Interviewer: A methionine on one of the target's helices lies where the antibody's heavy and light chains both reach it. The target is the molybdopterin synthase sulfur carrier subunit from Gammaproteobacteria.

Its sequence: MTIKLCFFARFREKLAINEESYTLESTTCTVEQLLMQLAARGEVWSSLFDGSQNVLVAINQNMATLTSSVSDGDEVAFFPPVTGG

The starting antibody Fv: VH: DVQLQESGPSLVKPSQTLSLTCSVTGDSIANHIWSWIRKFPGNRLEYMGYVSLDGSTLYNPSLKSRISITRDTSKNQYYLDLNSVTTEDTATYYCANMRRHYWGQGTLVTVSA VL: DIVLTQSPATLSVTPGNSVSLSCRASQSISKMLHWYQQKSHESPRLLIKYASTLQSGIPSRFRGRGRGTRFRLSINSVETEDFGMYFCQQFFEELYTFGGGTKLEIK

Predicted complex (target, then binder):
Amino acid sequence: MTIKLCFFARFREKLAINEESYTLESTTCTVEQLLMQLAARGEVWSSLFDGSQNVLVAINQNMATLTSSVSDGDEVAFFPPVTGG
Amino acid sequence: DVQLQESGPSLVKPSQTLSLTCSVTGDSIANHIWSWIRKFPGNRLEYMGYVSLDGSTLYNPSLKSRISITRDTSKNQYYLDLNSVTTEDTATYYCANMRRHYWGQGTLVTVSA
Amino acid sequence: DIVLTQSPATLSVTPGNSVSLSCRASQSISKMLHWYQQKSHESPRLLIKYASTLQSGIPSRFRGRGRGTRFRLSINSVETEDFGMYFCQQFFEELYTFGGGTKLEIK
Repeated sequence: MTIKLCFFARFREKLAINEESYTLESTTCTVEQLLMQLAARGEVWSSLFDGSQNVLVAINQNMATLTSSVSDGDEVAFFPPVTGG
Repeated sequence: DVQLQESGPSLVKPSQTLSLTCSVTGDSIANHIWSWIRKFPGNRLEYMGYVSLDGSTLYNPSLKSRISITRDTSKNQYYLDLNSVTTEDTATYYCANMRRHYWGQGTLVTVSA
Repeated sequence: DIVLTQSPATLSVTPGNSVSLSCRASQSISKMLHWYQQKSHESPRLLIKYASTLQSGIPSRFRGRGRGTRFRLSINSVETEDFGMYFCQQFFEELYTFGGGTKLEIK
């Protein structure tokens, strides 16, 4: 499964990338599983995606939840909440 | 700091429903997936299932629709109900956040007549 | 279900010696595997995430490696605090599964 990761706002700034082609070996993947994989890259990735900070995720421009499924060819966007909490 | 604490009866009779509460402090349950895991005598771990922030659930098929995981965001708690228990359901039950790797201390539930 | 088979079931070791624990998956799970330690009367503690990434606060004597179906946890120069149960856990699928565990005990 190959997806496109898109990073916005402080995620783009801290990671110094705006997008990445990402390949998963799994046949199924939820948003939470994807976040855990990104966090395992360590360093800044861990601090952004290990669940210590709120992350909003959209799949193909539709807001997603942690249990939403990611499919081959999806565009997955990551951005911070506009308000605290 | 985030803390999870299981509560409920330590003894349940066969055929009854085992009901446990996980109380979460230090974070809101509305933003995460929350899980139940149990450890049998003999140290075998079984993932039982989860409830998500939108109320959706996933359950281990081995529990054959006996399981229900629910939540109450106003109380910052989530719950396990396991119906029609037998002595084989005797285990230490843990609530957990698998992504953040927070686990409760565990509570031993014995199923005995 | 993805079955994780751990071996050996019990491993007796003298402190100071090194050991290696195995976890085998029934299908490829890429690197989607965590290692946990559980001591008596404690909750599971994450040691290694994503097969090889050491969790913050875990001593460097712990090392994970592997991909696909075969994974190993190594402990160099075992210390007395290392005795207890070790579990692998996959998250390749939403239905997480655990290995049967390896008990590390003093020889």

How should I read what follows?

Designer: Every structure and outcome is a computed prediction, not a measurement. Numbering is sequential along each chain, and antibody residues are marked heavy or light. Each mutant is compared with the template, the best design so far.

Interviewer: What happens with heavy Asn31Arg and Arg99Leu together?

Designer: Predicted affinity falls sharply. Heavy Arg99, in CDR-H3, lies against target Glu32, Leu35, Asp50 and that methionine, Met36, and hydrogen-bonds to the target's Phe49 backbone. Heavy Asn31, in CDR-H1, only grazes target Leu66. The mutant cannot be placed reliably. Leucine's side chain cannot form hydrogen bonds, a plausible cause, but the two edits are not separated here.

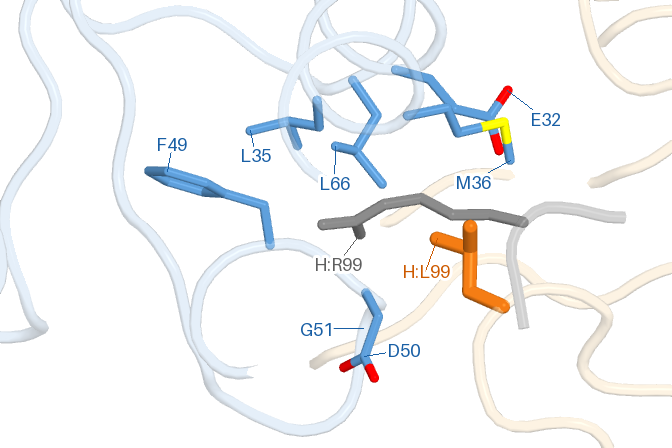
Heavy Arg99Leu near target Glu32, Met36 and Phe49, with the old side chain gray, the new one orange and target residues blue. In every panel, a dashed line is a polar contact in that particular model; some don't hold up in repeat predictions, and the text doesn't count them.

Interviewer: And heavy Arg99Trp alone?

Designer: It is far inferior by the score, and its position on the target is uncertain. Tryptophan is large but rigid and neutral, which suggests that bulk cannot replace arginine's flexible stem and charged tip.

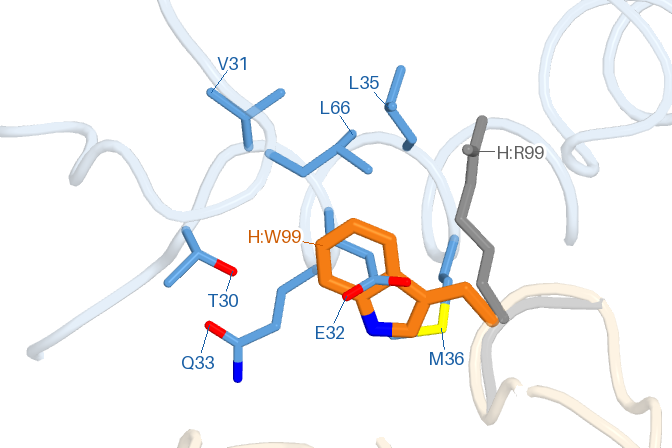
Heavy Arg99Trp, laid onto the earlier design's pose, beside target Glu32, Leu35 and Met36.

Interviewer: What about heavy Arg100Lys with light Glu94Gln?

Designer: The pair is predicted to be harmless but no better, so the template stays. In CDR-H3, lysine keeps arginine's packing and backbone hydrogen bond at target Gly51, though it loses target Ser52. In CDR-L3, glutamine rests on target Thr30 as glutamate does, so that contact seems not to need a charge.

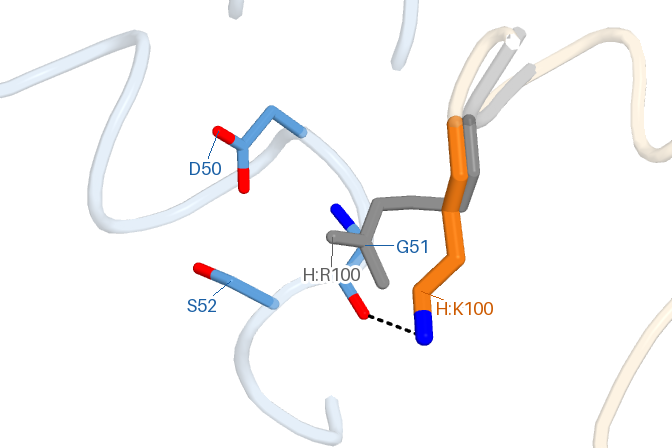
Heavy Arg100Lys beside target Asp50, Gly51 and Ser52.

Interviewer: How does light Phe91Thr fare?

Designer: The modelled interaction gets much stronger, and this mutant becomes the template. Both side chains touch target Met36 from CDR-L3, so the differences lie elsewhere. Heavy Arg99 gains a salt bridge to target Glu32, heavy Asp54 hydrogen-bonds to target Thr65, and heavy Ser56 settles against target Thr67, while heavy Leu53 leaves target Thr65 and Leu66. Removing the bulky ring may let the antibody seat differently around the helix.

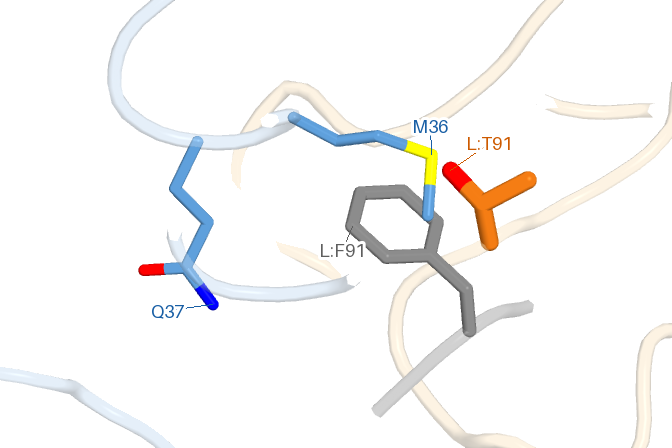
Light Phe91Thr beside target Met36 and Gln37.

Interviewer: What does light Ser28Lys do?

Designer: Predicted affinity hardly moves, and the edit is dropped. This CDR-L1 serine only brushes target Glu25. Lysine could in principle pair with that acid, but it makes no lasting contact.

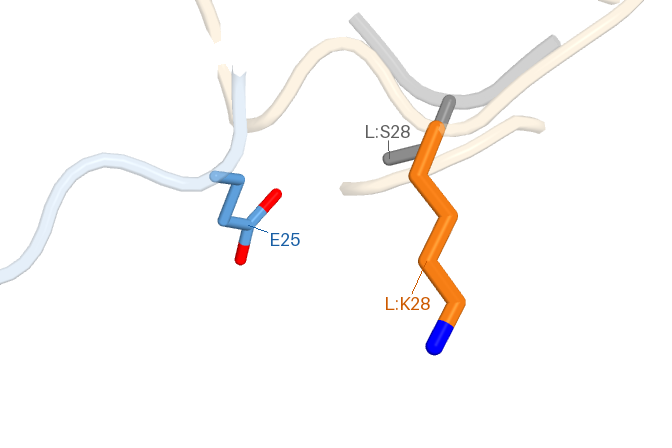
Light Ser28Lys near target Glu25.

Interviewer: And heavy Asn31Tyr combined with light Phe92Leu?

Designer: Predicted affinity rises, and both enter the template. Heavy Tyr31 rests against target Asn54, which asparagine only skims. Light Leu92, in CDR-L3, keeps target Ser26 but gives up target Glu25 and a backbone hydrogen bond to target Gln33. Nearby, light Glu93 gains target Ser26 and light Tyr96 gains target Gln33, while light Glu94 loses target Thr30. Either edit, or both, could account for the gain.

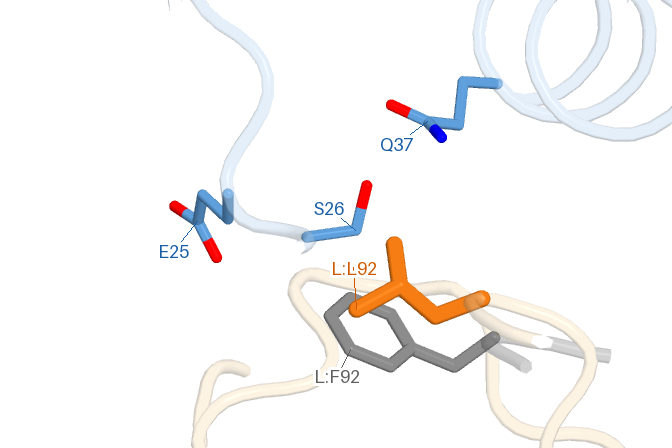
Light Phe92Leu beside target Glu25, Ser26 and Gln37.

Interviewer: What comes of heavy His32Tyr?

Designer: It is about level by the score and is not kept. Histidine in CDR-H1 scarcely reaches target Gly51 and Leu66, whereas tyrosine lies against that glycine and hydrogen-bonds to its backbone. Heavy Arg100 loses its own bond there and pairs with target Asp50, so the changes may largely offset each other.

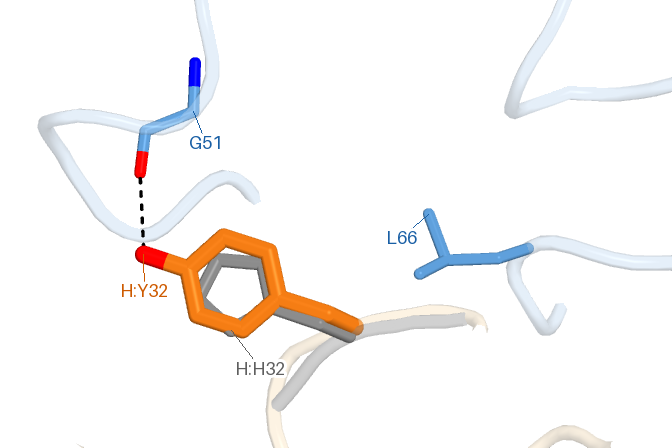
Heavy His32Tyr near target Gly51 and Leu66.

Interviewer: How about light Glu93Thr?

Designer: The modelled interaction is essentially unchanged, so the template stands. This CDR-L3 position trades contact with target Ser26 for a hydrogen bond from its own backbone to target Gln33. Its negative charge appears dispensable.

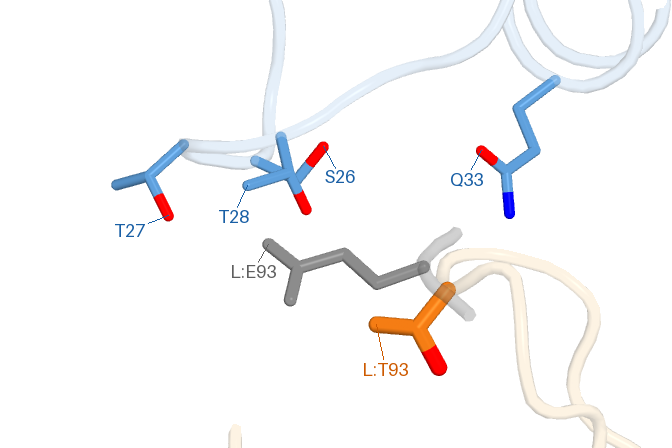
Light Glu93Thr beside target Ser26, Thr27 and Gln33.

Interviewer: What happens with heavy Arg99Lys?

Designer: It is predicted to be very harmful. The template's arginine combines packing, a salt bridge to target Glu32 and a hydrogen bond to the target's Phe49 backbone, while lysine yields no dependable arrangement of the complex. Positive charge alone seems insufficient. Arginine's broad guanidinium group can bond in several directions, probably spanning partners that lysine's single amine cannot.

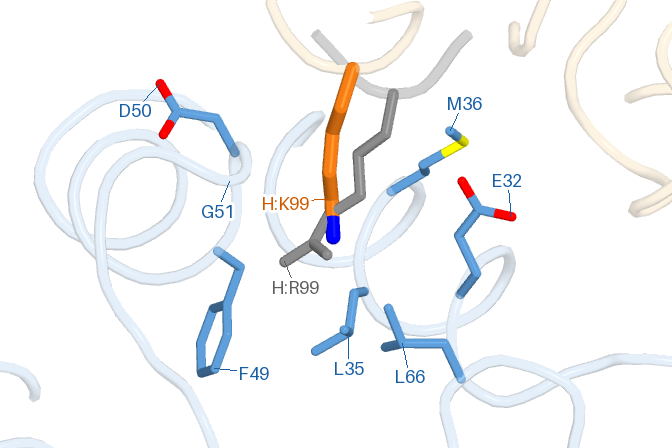
Heavy Arg99Lys among target Glu32, Met36, Phe49 and Asp50.

Interviewer: And its neighbour, heavy Arg100Thr?

Designer: Predicted affinity holds about steady, and the template keeps arginine. Threonine still touches target Gly51 but loses the backbone hydrogen bond there and the contact with target Ser52. Light Lys49 gains a salt bridge to target Asp50, which may compensate.

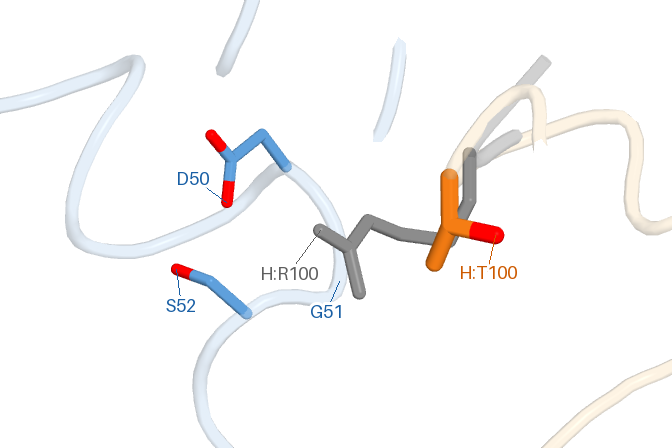
Heavy Arg100Thr beside target Asp50, Gly51 and Ser52.

Interviewer: What does light Thr91Val give?

Designer: The modelled interaction gets weaker. Valine is about threonine's size and also touches target Met36, but has a methyl in place of the hydroxyl. Heavy Arg99 loses its salt bridge to target Glu32, and light Glu93 and Tyr96 lose target Ser26 and Gln33, respectively. Polarity may therefore matter as well as size, although no direct bond from the hydroxyl to the target explains it.

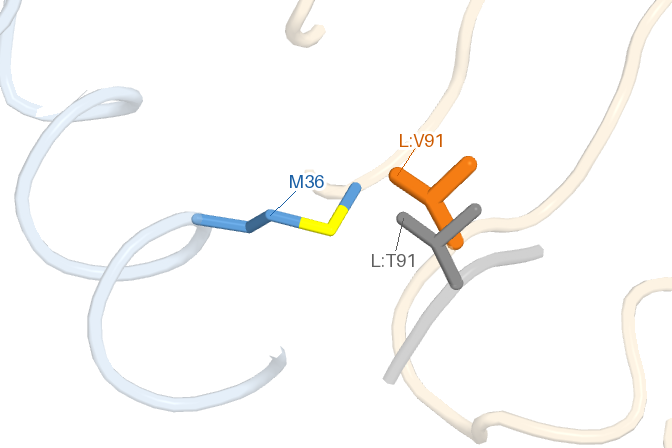
Light Thr91Val beside target Met36.

Interviewer: How does heavy Ile33Phe compare?

Designer: By the score it is far inferior. Both CDR-H1 side chains meet target Glu32, Leu66 and Thr67. With the ring, however, heavy Tyr50 leaves target Thr67, and heavy Arg100 and light Lys31 lose hydrogen bonds to the target backbone at Gly51 and Ala40. Heavy Asp54 and Arg100 find some new contacts, but the larger residue probably disturbs the fit across both chains.

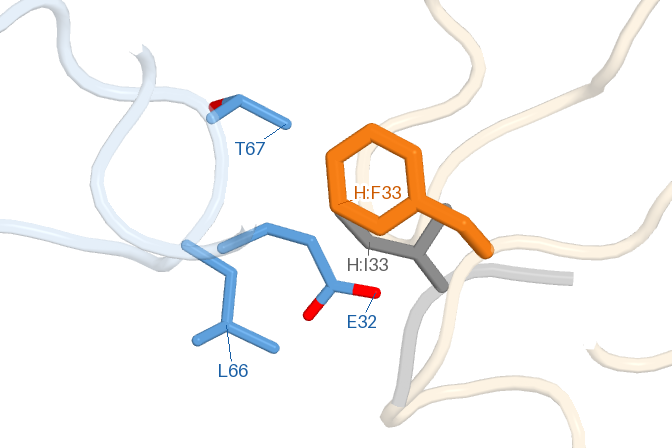
Heavy Ile33Phe beside target Glu32, Leu66 and Thr67.

Interviewer: What about light Met32Tyr?

Designer: It is predicted to be harmless, with no gain to carry forward. The CDR-L1 methionine lies against target Met36 and Gln37. Tyrosine leaves the former, keeps the latter, reaches target Ala40 and hydrogen-bonds to target Glu25. Light Tyr50 and Tyr96 each lose a contact, so this looks like a roughly even exchange.

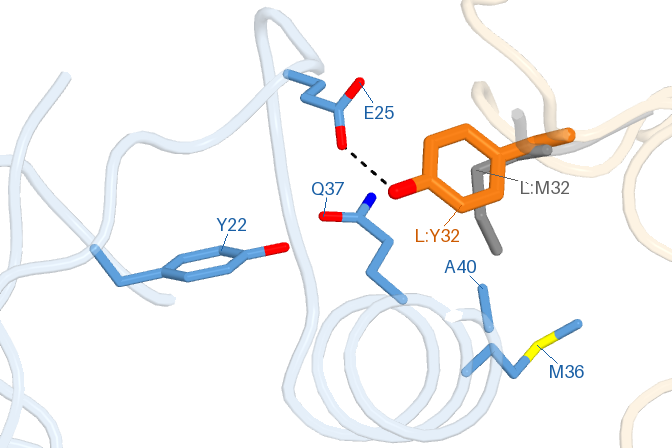
Light Met32Tyr near target Glu25, Met36, Gln37 and Ala40.

Interviewer: And heavy Tyr50Arg together with heavy Arg99Ile?

Designer: Predicted affinity falls steeply, and no trustworthy placement emerges. The edits remove a CDR-H2 ring that rests on target Thr67 and the arginine that bonds to target Glu32 and Phe49. Given the other replacements of heavy Arg99, nonpolar isoleucine could be enough to explain it. The effect of heavy Tyr50Arg alone is unknown.

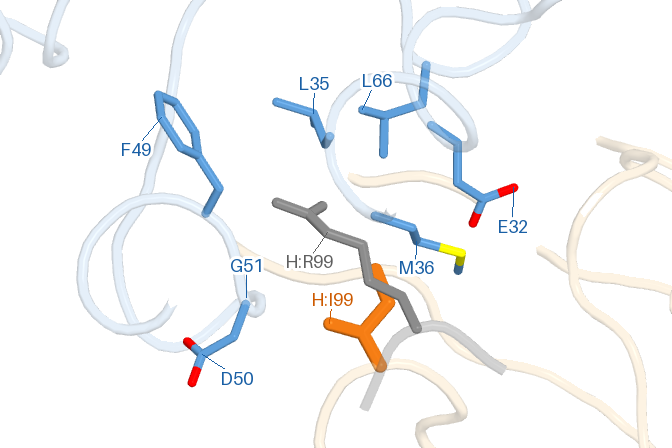
Heavy Arg99Ile among target Glu32, Leu35, Met36 and Phe49.

Interviewer: What follows from light Leu92Ala?

Designer: That edit is predicted to be harmful. Alanine makes a backbone hydrogen bond to target Gln33 but lacks leucine's contact with target Ser26, which light Glu93 also loses. A lone methyl is probably too short to support this edge of the interface.

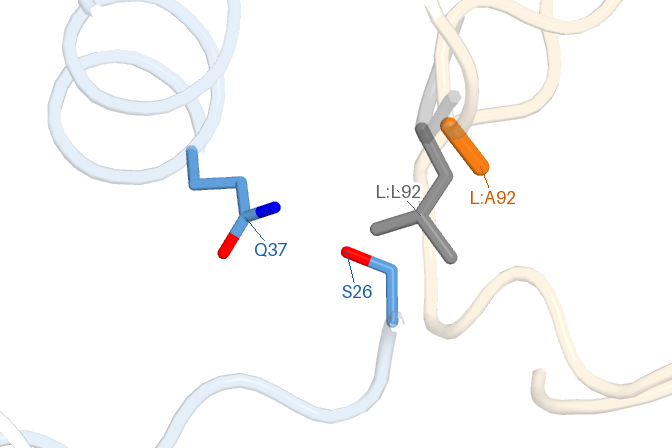
Light Leu92Ala near target Ser26 and Gln37.

Interviewer: How does light Thr91Phe turn out?

Designer: The modelled interaction gets much weaker. The restored ring touches target Met36, as threonine does, but light Met32 no longer reaches that residue. Also gone are the salt bridge from heavy Arg99 to target Glu32 and the hydrogen bond from light Lys31 to target Ala40. Of the three residues tried here, only threonine comes with that salt bridge, suggesting that this light position influences how the heavy chain sits.

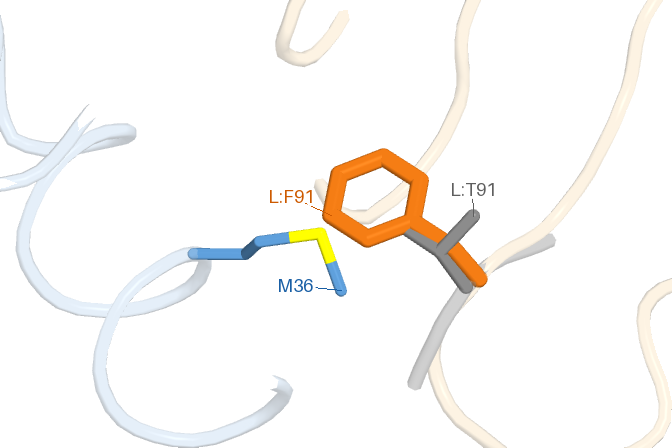
Light Thr91Phe beside target Met36.

Interviewer: What does heavy Leu53Asp do?

Designer: It is superior by the score and becomes the template. The CDR-H2 leucine has no stable contact at this stage, whereas aspartate meets target Thr65 and Leu66 and hydrogen-bonds to the latter's backbone. A short hydrogen-bond acceptor plausibly suits an exposed backbone amide. Across the interface, light Ser30 gains a hydrogen bond and light Arg67 a salt bridge to target Glu25, although heavy Ile33 loses target Thr67 and light Tyr96 loses target Gln33.

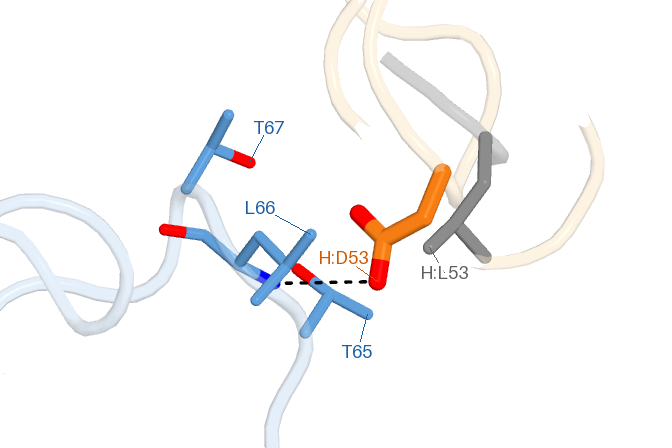
Heavy Leu53Asp beside target Thr65, Leu66 and Thr67.

Interviewer: And heavy His32Tyr on this template?

Designer: Predicted affinity stays about the same, so histidine remains. Tyrosine again turns a glancing contact with target Gly51 into packing and a backbone hydrogen bond. The contacts do not explain why this brings no benefit.

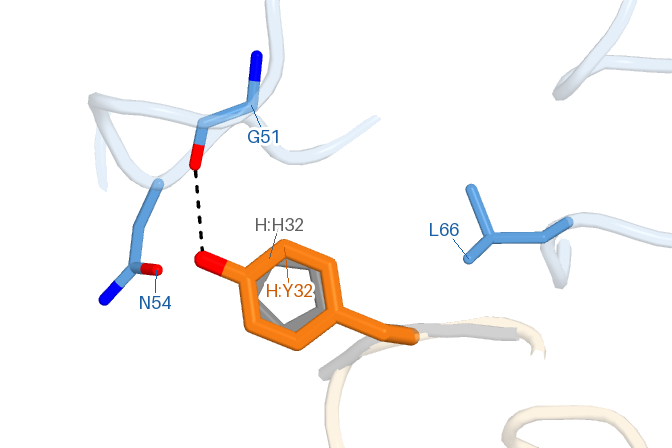
Heavy His32Tyr near target Gly51, Asn54 and Leu66.

Interviewer: Which design comes out best overall?

Designer: The one carrying heavy Asn31Tyr and Leu53Asp with light Phe91Thr and Phe92Leu. It is far superior to the start by the score, and its interface is predicted with confidence.

Its sequence: VH: DVQLQESGPSLVKPSQTLSLTCSVTGDSIAYHIWSWIRKFPGNRLEYMGYVSDDGSTLYNPSLKSRISITRDTSKNQYYLDLNSVTTEDTATYYCANMRRHYWGQGTLVTVSA VL: DIVLTQSPATLSVTPGNSVSLSCRASQSISKMLHWYQQKSHESPRLLIKYASTLQSGIPSRFRGRGRGTRFRLSINSVETEDFGMYFCQQTLEELYTFGGGTKLEIK

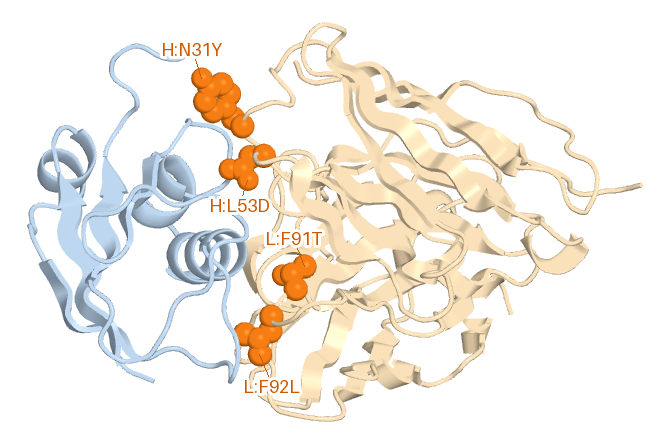
The whole final complex, with the target pale blue, the binder pale orange and side chains that differ from the start as orange spheres.

Interviewer: So what does this target want from a binder?

Designer: The predictions favor heavy Arg99 as the anchor, lying along target Leu35 and Met36 while bonding to target Glu32 and the Phe49 backbone. They favor small, polar light Thr91 beside target Met36, compact heavy Ile33 against target Glu32 and Leu66, and a short acceptor, heavy Asp53, at the target's Leu66 backbone. Heavy Asp54 and Ser56 add hydrogen bonds to the same loop, and light Leu92 has the length to reach target Ser26. There is more latitude at heavy positions 32 and 100 and light positions 28, 32 and 93, where the replacements tried change little. The predictions argue against replacing heavy Arg99, even with lysine, against phenylalanine at heavy 33 or light 91, against valine at light 91, and against trimming light 92 to alanine.